Designing an antibody against a Brevundimonas response regulator

The target was a response regulator transcription factor from Brevundimonas, or possibly one domain of it. Its binding site combined an N-terminal stretch, nonpolar at first and then acidic, with a helix near the C-terminus and the loop leading into it.

Target sequence: MAVADLDEEDRPALTPRERDVVRWTAQGLTTRDMGALMGISPHTVGEHLKNIRRKLGTQNSAHTIAVAYRCGELTID

Starting antibody Fv: VH: DVQLQESGPGLVKPSQSLSLTCSVTGYSITSGHYWSWIRQFPGNKLEWMGYISSRGRTRFNPSLKSRFSITRDTSKNQFFLKLNSVTTEDTATYYCTRLKKYTLEFDFWGQGTSVTVSS VL: DIQLTQTTSSLSASLGDRVTISCRASQDIRSDVNWYQQKPDGTVKLLIYYASILQSGVPSRFTASGSGRDYSLAISNLEQEDIATYFCQQDLRYPFTFGGGTKLEIK

Predicted structure:
């Protein structure tokens, strides 16, 4: 990993569900897919995505995924 | 609403130390993000010098070796640059900037202050 | 360190033109590139971040794109206020680095 890292205390406060949504988005799942997995509507998944973007300061899914890796919310296994 | 303003001497003699102040209004430097110094040499080359975090931790460009430090006064909402042992090669316009925490773009810049290192 | 090259150091165009400014990185920077405008008086503004996202308050005639090592900024319908020097910057790796700048003049 050769990206600019953040200090550990600077990591965002994503909820467990928000971490799941980020991970599934990185895997290519749609809001419909995630809604089915979570037992909620695609609209409600969309609200989770909006909250994640607000917390990370991002405007789209690609940027959100890139920032999530930088922050340690996603890892390459 | 976020504003940054540099201040300090415009002329420094070789071998002395350069000290600059960035005054921030509209956002507390302890509330988030990174507070950074960037300089621009004659000929337009930009160089990121380093930052101090909202918690007071620092990161520096290795090109400055151990000559450079950043400190802050949180009660005045200010952060500072100190560059030791200056030479004419440190002649530049110095900007203070805010570096966004997670996304790492410089979204607010001061107006810049010109510093000449000369005998 | 990651080097960013803006091969065109200066370009001249007419009001209403569309221009494109290029930036090439020494390695893949994964869209971790930002664009800045520096006016003749020295003031600097962020225009674009993450390769293509327009900063709030920036006119929509500014667009940007790219991937891998190659990125560009486009300005449509050039206006007098667009006289400036334009810089790309990468935030993939420390230290953060900038391109050499492209100075835009209106003839």
């Amino acid at each position: 990993m050769a990206v600019a890292d953040l200090d550990e205390e600077d990591r965002p406060a994503l909820t467990p569900r928000e971490r799941d949504v980020v991970r599934w988005t990185a895997q290519g799942l749609t809001t419909r897919d995630m809604g089915a997995l979570m037992g909620i509507s695609p609209h409600t998944v969309g609200e989770h995505l909006k909250n994640i973007r607000r917390k990370l300061g991002t405007q789209n899914s690609a940027h959100t995924i890139a920032v999530a890796y930088r922050c340690g919310e996603l890892t390459i296994d | 609403d976020v504003q940054l303003q540099e201040s300090g001497p415009g002329l420094v003699k070789p071998s002395q130390s350069l000290s600059l102040t960035c005054s921030v209004t509209g956002y507390s430097i302890t509330s988030g993000h990174y507070w950074s110094w960037i300089r621009q040499f004659p000929g337009n080359k930009l160089e990121w010098m380093g930052y101090i975090s909202s918690r007071g931790r620092t990161r520096f460009n290795p090109s400055l070796k151990s000559r450079f430090s950043i400190t802050r006064d949180t009660s005045k909402n200010q952060f500072f640059l100190k560059l030791n042992s200056v030479t004419t090669e440190d002649t530049a316009t110095y900007y203070c900037t805010r570096l966004k925490k997670y996304t790492l773009e410089f979204d607010f810049w001061g107006q810049g202050t010109s510093v000449t290192v000369s005998s | 360190d990651i080097q960013l090259t803006q091969t065109t150091s200066s370009l001249s165009a007419s009001l209403g033109d569309r221009v494109t400014i290029s930036c090439r990185a020494s390695q893949d920077i994964r869209s971790d590139v930002n664009w800045y405008q520096q006016k003749p008086d020295g003031t600097v503004k962020l225009l674009i971040y993450y390769a293509s996202i327009l900063q709030s308050g920036v006119p929509s005639r500014f667009t940007a794109s790219g991937s891998g090592r190659d990125y560009s900024l486009a300005i449509s319908n050039l206006e007098q206020e667009d006289i400036a020097t334009y810089f790309c910057q990468q935030d993939l790796r420390y230290p953060f680095t900038f391109g050499g700048g492209t100075k835009l003049e209106i003839k």

All structures and outcomes here were computed, with each design scored at its predicted interface, and nothing was measured. Numbering is sequential along each chain rather than by an antibody scheme. Antibody residues carry a VH or VL label, and unlabelled residues belong to the target. Each mutant was built from, and compared with, the best design so far, called the working design.

1. VH Y102L with VL L92I scored about level with the starting design, which stayed in place. VH Leu102 kept the tyrosine's packing against Leu6, Pro12 and Leu56 and its backbone hydrogen bond to Arg70, but lost contact with Asp10, Arg11 and Cys71. VL Ile92 gave up a backbone bond to Ala4. A new salt bridge from VH Arg57 to Asp7 may have offset these losses.

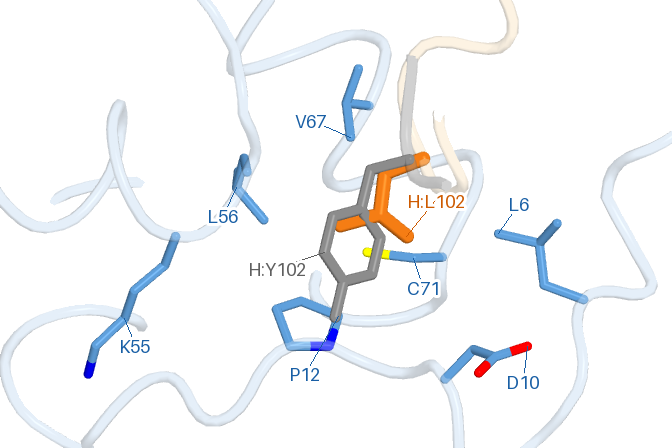
VH Y102L is shown with the old side chain gray, the new one orange, and target residues including Leu6, Pro12 and Leu56 blue. Throughout, dashed lines are the polar contacts of just the one model drawn; a bond that most other predictions lack is treated as absent in the text.

2. VH R55P and VL I53H were together predicted to be harmful. VH Pro55 still lay against Glu9, and VL His53 against Gln59 and His63, so the contacts did not explain the drop. Proline may have strained its loop.

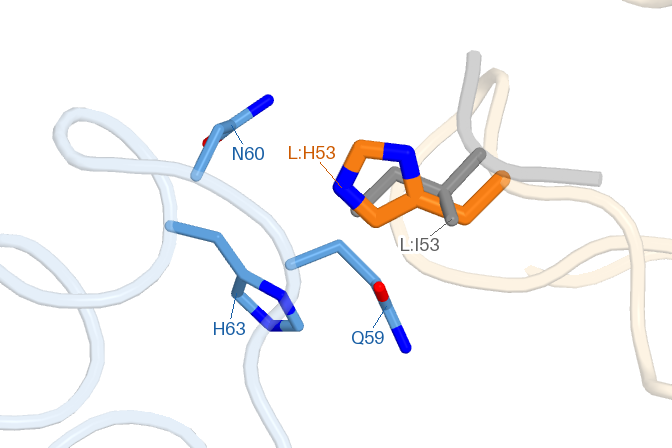
VL I53H is shown beside target Gln59, Asn60 and His63.

3. The mutant carrying VH R57F and VH T103E scored far below the working design and could not be placed reliably on the target. Phenylalanine could not reproduce the salt bridge from VH Arg57 to Glu9, while glutamate added length and charge where VH Thr103 had fitted against His63. Either could have been responsible.

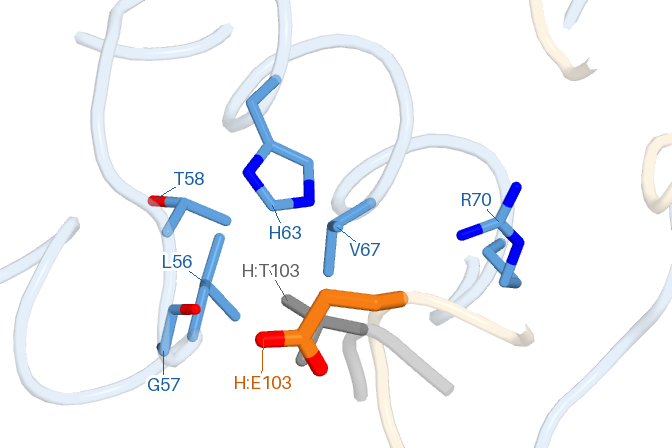
VH T103E appears with target residues including His63, Val67 and Arg70.

4. Pairing VH S53Q with VH L104I was predicted to be harmless, but the pair was not kept. The longer glutamine reached the backbone of Asp5, and isoleucine rested on Arg70 as leucine had. Nearby salt bridges rearranged and VH Tyr34 lost its hold on Leu6 and Asp10, so gains and losses may have cancelled.

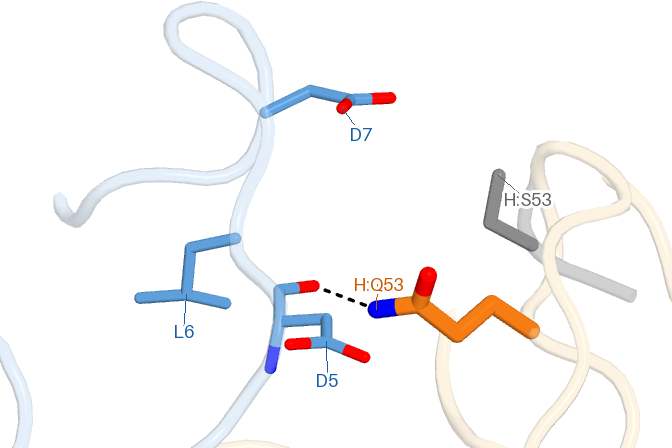
VH S53Q is drawn with target Asp5, Leu6 and Asp7.

5. VL D32F plus VL L92R scored above the starting design and became the working design. VL Phe32 traded a salt bridge with Arg70 for packing against Ala66 and Arg70. A ring plausibly suited this spot because arginine has a long nonpolar stem, and VL Asp91 already paired with its charge. VL Arg92 kept the backbone bond to Ala4 but lost the packing on Val3, and VH Lys101 gained a salt bridge to Asp10. Neither change could be credited alone.

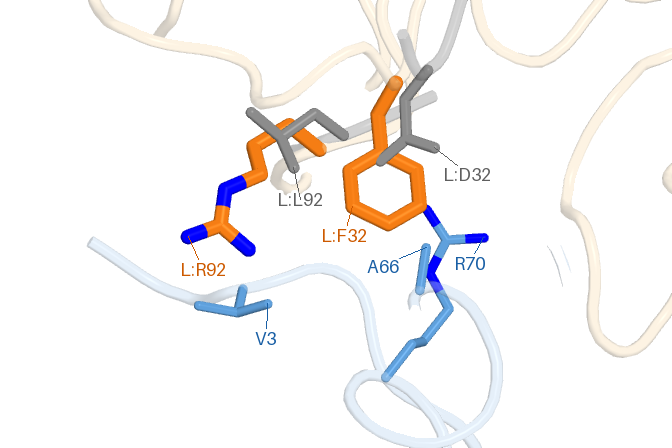
VL L92R and VL D32F are shown with target Val3, Ala66 and Arg70.

6. Together, VH S53A, VH Y102Q and VL F96N scored below the working design. VH Gln102 preserved the tyrosine's hydrogen bonds and touched Val67, but no longer covered Leu6 and Leu56, which may prefer a nonpolar partner. The other changed residues had little contact before or after, although VL Arg92 lost its backbone bond to Ala4.

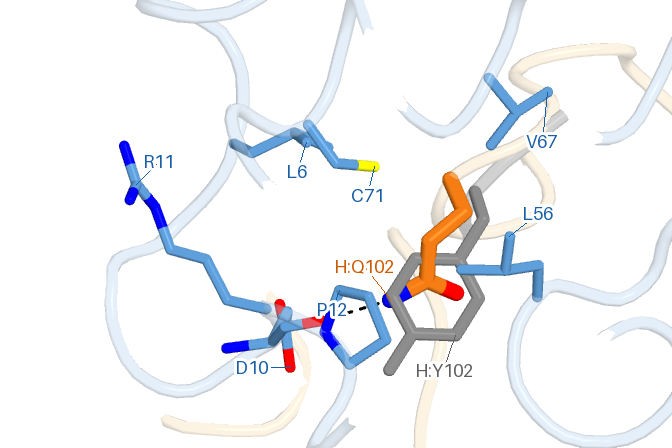
VH Y102Q sits among target residues including Leu6, Asp10, Pro12 and Leu56.

7. VL Y50F and VL R93F were predicted to be helpful, and both were carried forward. Without the hydroxyl, VL Phe50 packed against Ala62 as well as His63 and Ala66. VL Phe93 stayed on Ala2 and Val3 but lost the arginine's contacts with Met1, which now met VL Ile2. Both patches were largely nonpolar, which probably suited phenylalanine.

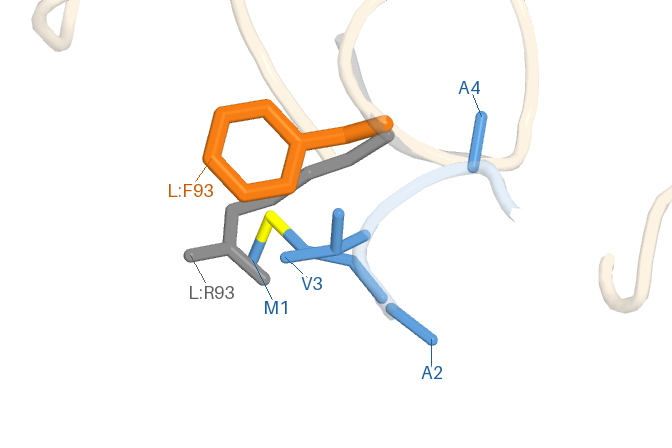
VL R93F is shown along target Met1, Ala2, Val3 and Ala4.

8. With VL R92A and VL P95N, the mutant scored about the same, and the working design stood. VL Ala92 made the same backbone bond to Ala4, suggesting that the arginine side chain had added little. VL position 95 had no steady contact in either form.

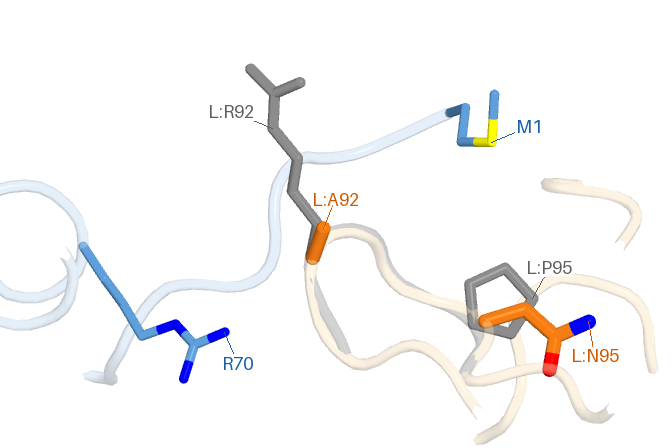
VL R92A and VL P95N appear with target Met1 and Arg70.

9. The combination of VH T103R, VL F50H and VL I53R was predicted to be very harmful. No dependable model of the complex emerged. Each replaced residue had touched His63, so crowding that area with long, charged or more polar side chains may have spoiled the fit.

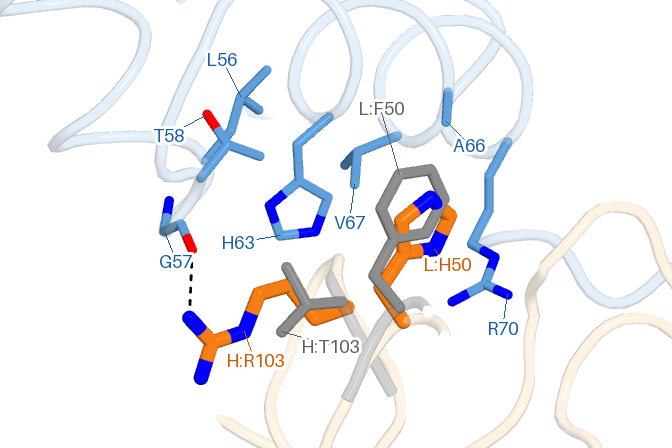
VH T103R and VL F50H are drawn with target residues including His63, Ala66 and Arg70.

10. VH Y34H, VL V33L and VL R92T scored above the working design and were all adopted. VH His34 only grazed Asp10, whereas tyrosine had hydrogen-bonded to it and also packed against Leu6. VL Thr92 retained the backbone bond to Ala4. VL Leu33 made no steady contact, but its neighbour VL Phe32 now reached Val67. A shift in that loop might have helped, though the contacts left the cause uncertain.

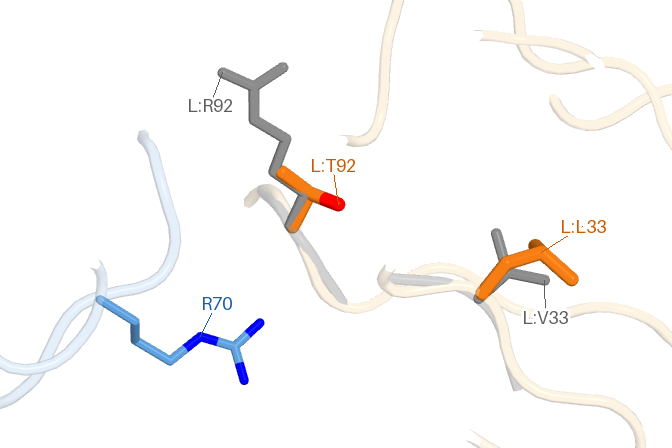
VL R92T and VL V33L are shown with target Arg70.

11. A mutant with VL R30Y, VL F32T and VL F50I scored far below the working design, and its position on the target was uncertain. VL Arg30 had merely brushed Val3, so the likelier cause was losing the rings that had covered the helix from Ala62 to Arg70.

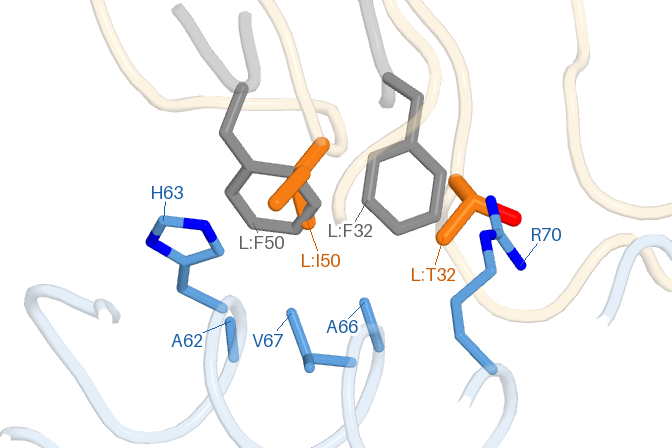
VL F50I and VL F32T appear beside target Ala62, His63, Ala66, Val67 and Arg70.

12. VL F32I with VL Y94S was predicted to be strongly harmful. VL Ile32 still met Ala66 and Arg70 but fell short of Val67. VL Ser94 kept a backbone bond with Ala2 while losing the tyrosine's packing on Ala4 and hydrogen bond to the Asp5 backbone. One or both positions apparently needed the reach of a large ring.

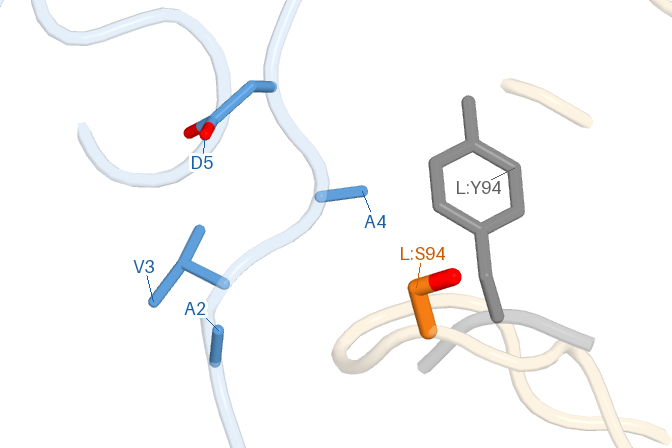
VL Y94S is drawn along target Ala2, Val3, Ala4 and Asp5.

13. VH R57N and VL Y49M scored on a par with the working design and were not retained. VH Asn57 replaced salt bridges to Asp7 and Glu9 with a hydrogen bond to Asp7, and VL Met49 took over the tyrosine's packing against Gln59 and His63. A neutral polar group and a flexible nonpolar one seemed adequate substitutes.

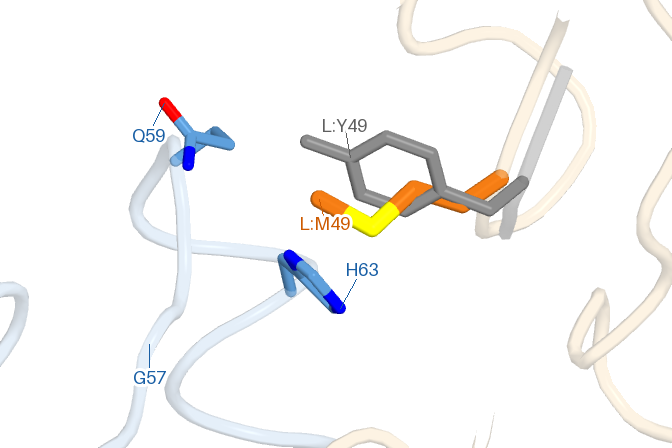
VL Y49M is shown near target Gly57, Gln59 and His63.

14. Restoring two starting residues through VL F32D and VL F50Y was predicted to be harmful. VL Asp32 regained its salt bridge to Arg70 at the expense of packing on the helix, while VL Tyr50 touched the same residues as phenylalanine. Contacts from VL Tyr49 to Gln59 and VL Tyr94 to Asp5 also disappeared. As in mutant 5, packing seemed worth more here than another charge pair.

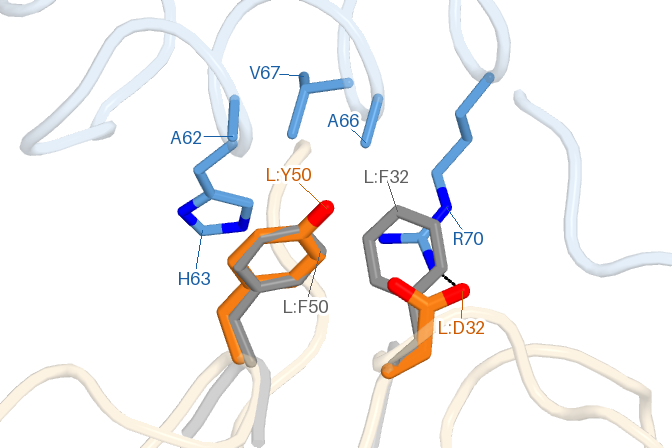
VL F50Y and VL F32D are shown with target Ala62, His63, Ala66, Val67 and Arg70.

15. VH T103S plus VL F93N scored below the working design. Lacking threonine's methyl group, VH Ser103 lost contact with His63 but kept its backbone bond to Arg70. VL Asn93 touched Met1 but no longer Ala2 or Val3, and neighbouring backbone bonds shifted or vanished. Either loss of nonpolar contact could have mattered.

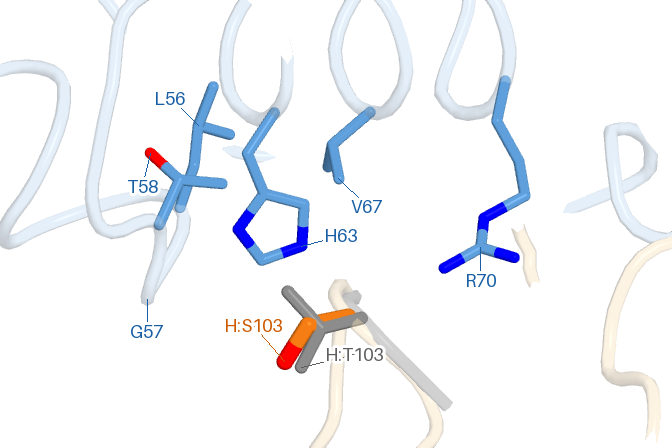
VH T103S appears with target residues including Thr58, His63 and Arg70.

16. VL F50Y combined with VL T92F was predicted to be harmful. VL Phe92 added packing on Val3 and kept the bond to Ala4, but VL Tyr50 lost Ala62 and VL Phe32 lost Val67. The extra contact at the N-terminus may not have made up for a looser fit on the helix.

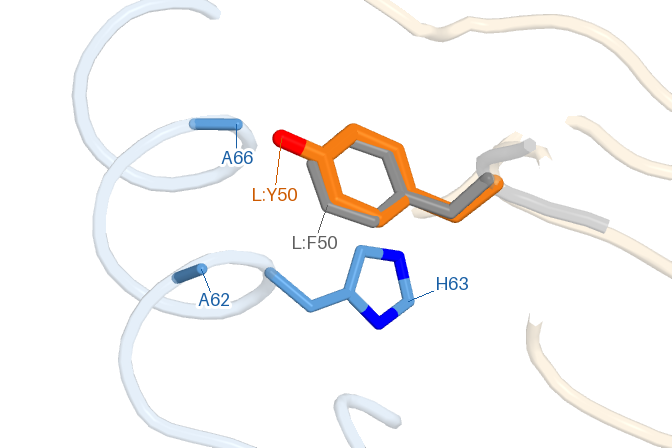
VL F50Y is drawn beside target Ala62, His63 and Ala66.

The best design overall was mutant 10, which scored far above the start and had a confidently predicted interface. It carried VH Y34H together with VL D32F, V33L, Y50F, L92T and R93F.

Final design: VH: DVQLQESGPGLVKPSQSLSLTCSVTGYSITSGHHWSWIRQFPGNKLEWMGYISSRGRTRFNPSLKSRFSITRDTSKNQFFLKLNSVTTEDTATYYCTRLKKYTLEFDFWGQGTSVTVSS VL: DIQLTQTTSSLSASLGDRVTISCRASQDIRSFLNWYQQKPDGTVKLLIYFASILQSGVPSRFTASGSGRDYSLAISNLEQEDIATYFCQQDTFYPFTFGGGTKLEIK

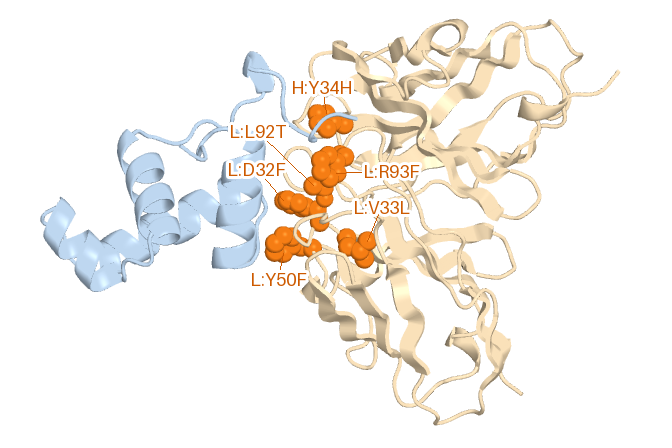
The whole final complex is shown with the target pale blue, the antibody pale orange, and side chains that differ from the start as orange spheres.

On the target's helix, the predictions favored aromatic cover, with VL Phe32 over Ala66, Val67 and Arg70, and VL Phe50 over Ala62, His63 and Ala66. VL Asp91 supplied the charge partner for Arg70, which also bonded to the backbones of VH Tyr102 and VH Thr103. Tyrosine or leucine suited VH 102, where it met Leu6, Pro12 and Leu56, and compact threonine suited VH 103.

Along the N-terminal stretch, they favored phenylalanine at VL 93, tyrosine at VL 94 and a backbone bond from VL 92, where alanine, arginine and threonine all served. Arginine or asparagine at VH 57 complemented the acidic patch. Designs fared worse with smaller residues at VL 32, 50, 93 or 94, tyrosine restored at VL 50, glutamine at VH 102, or long charged side chains around His63. Because changes always came in groups, each of these preferences remained an inference.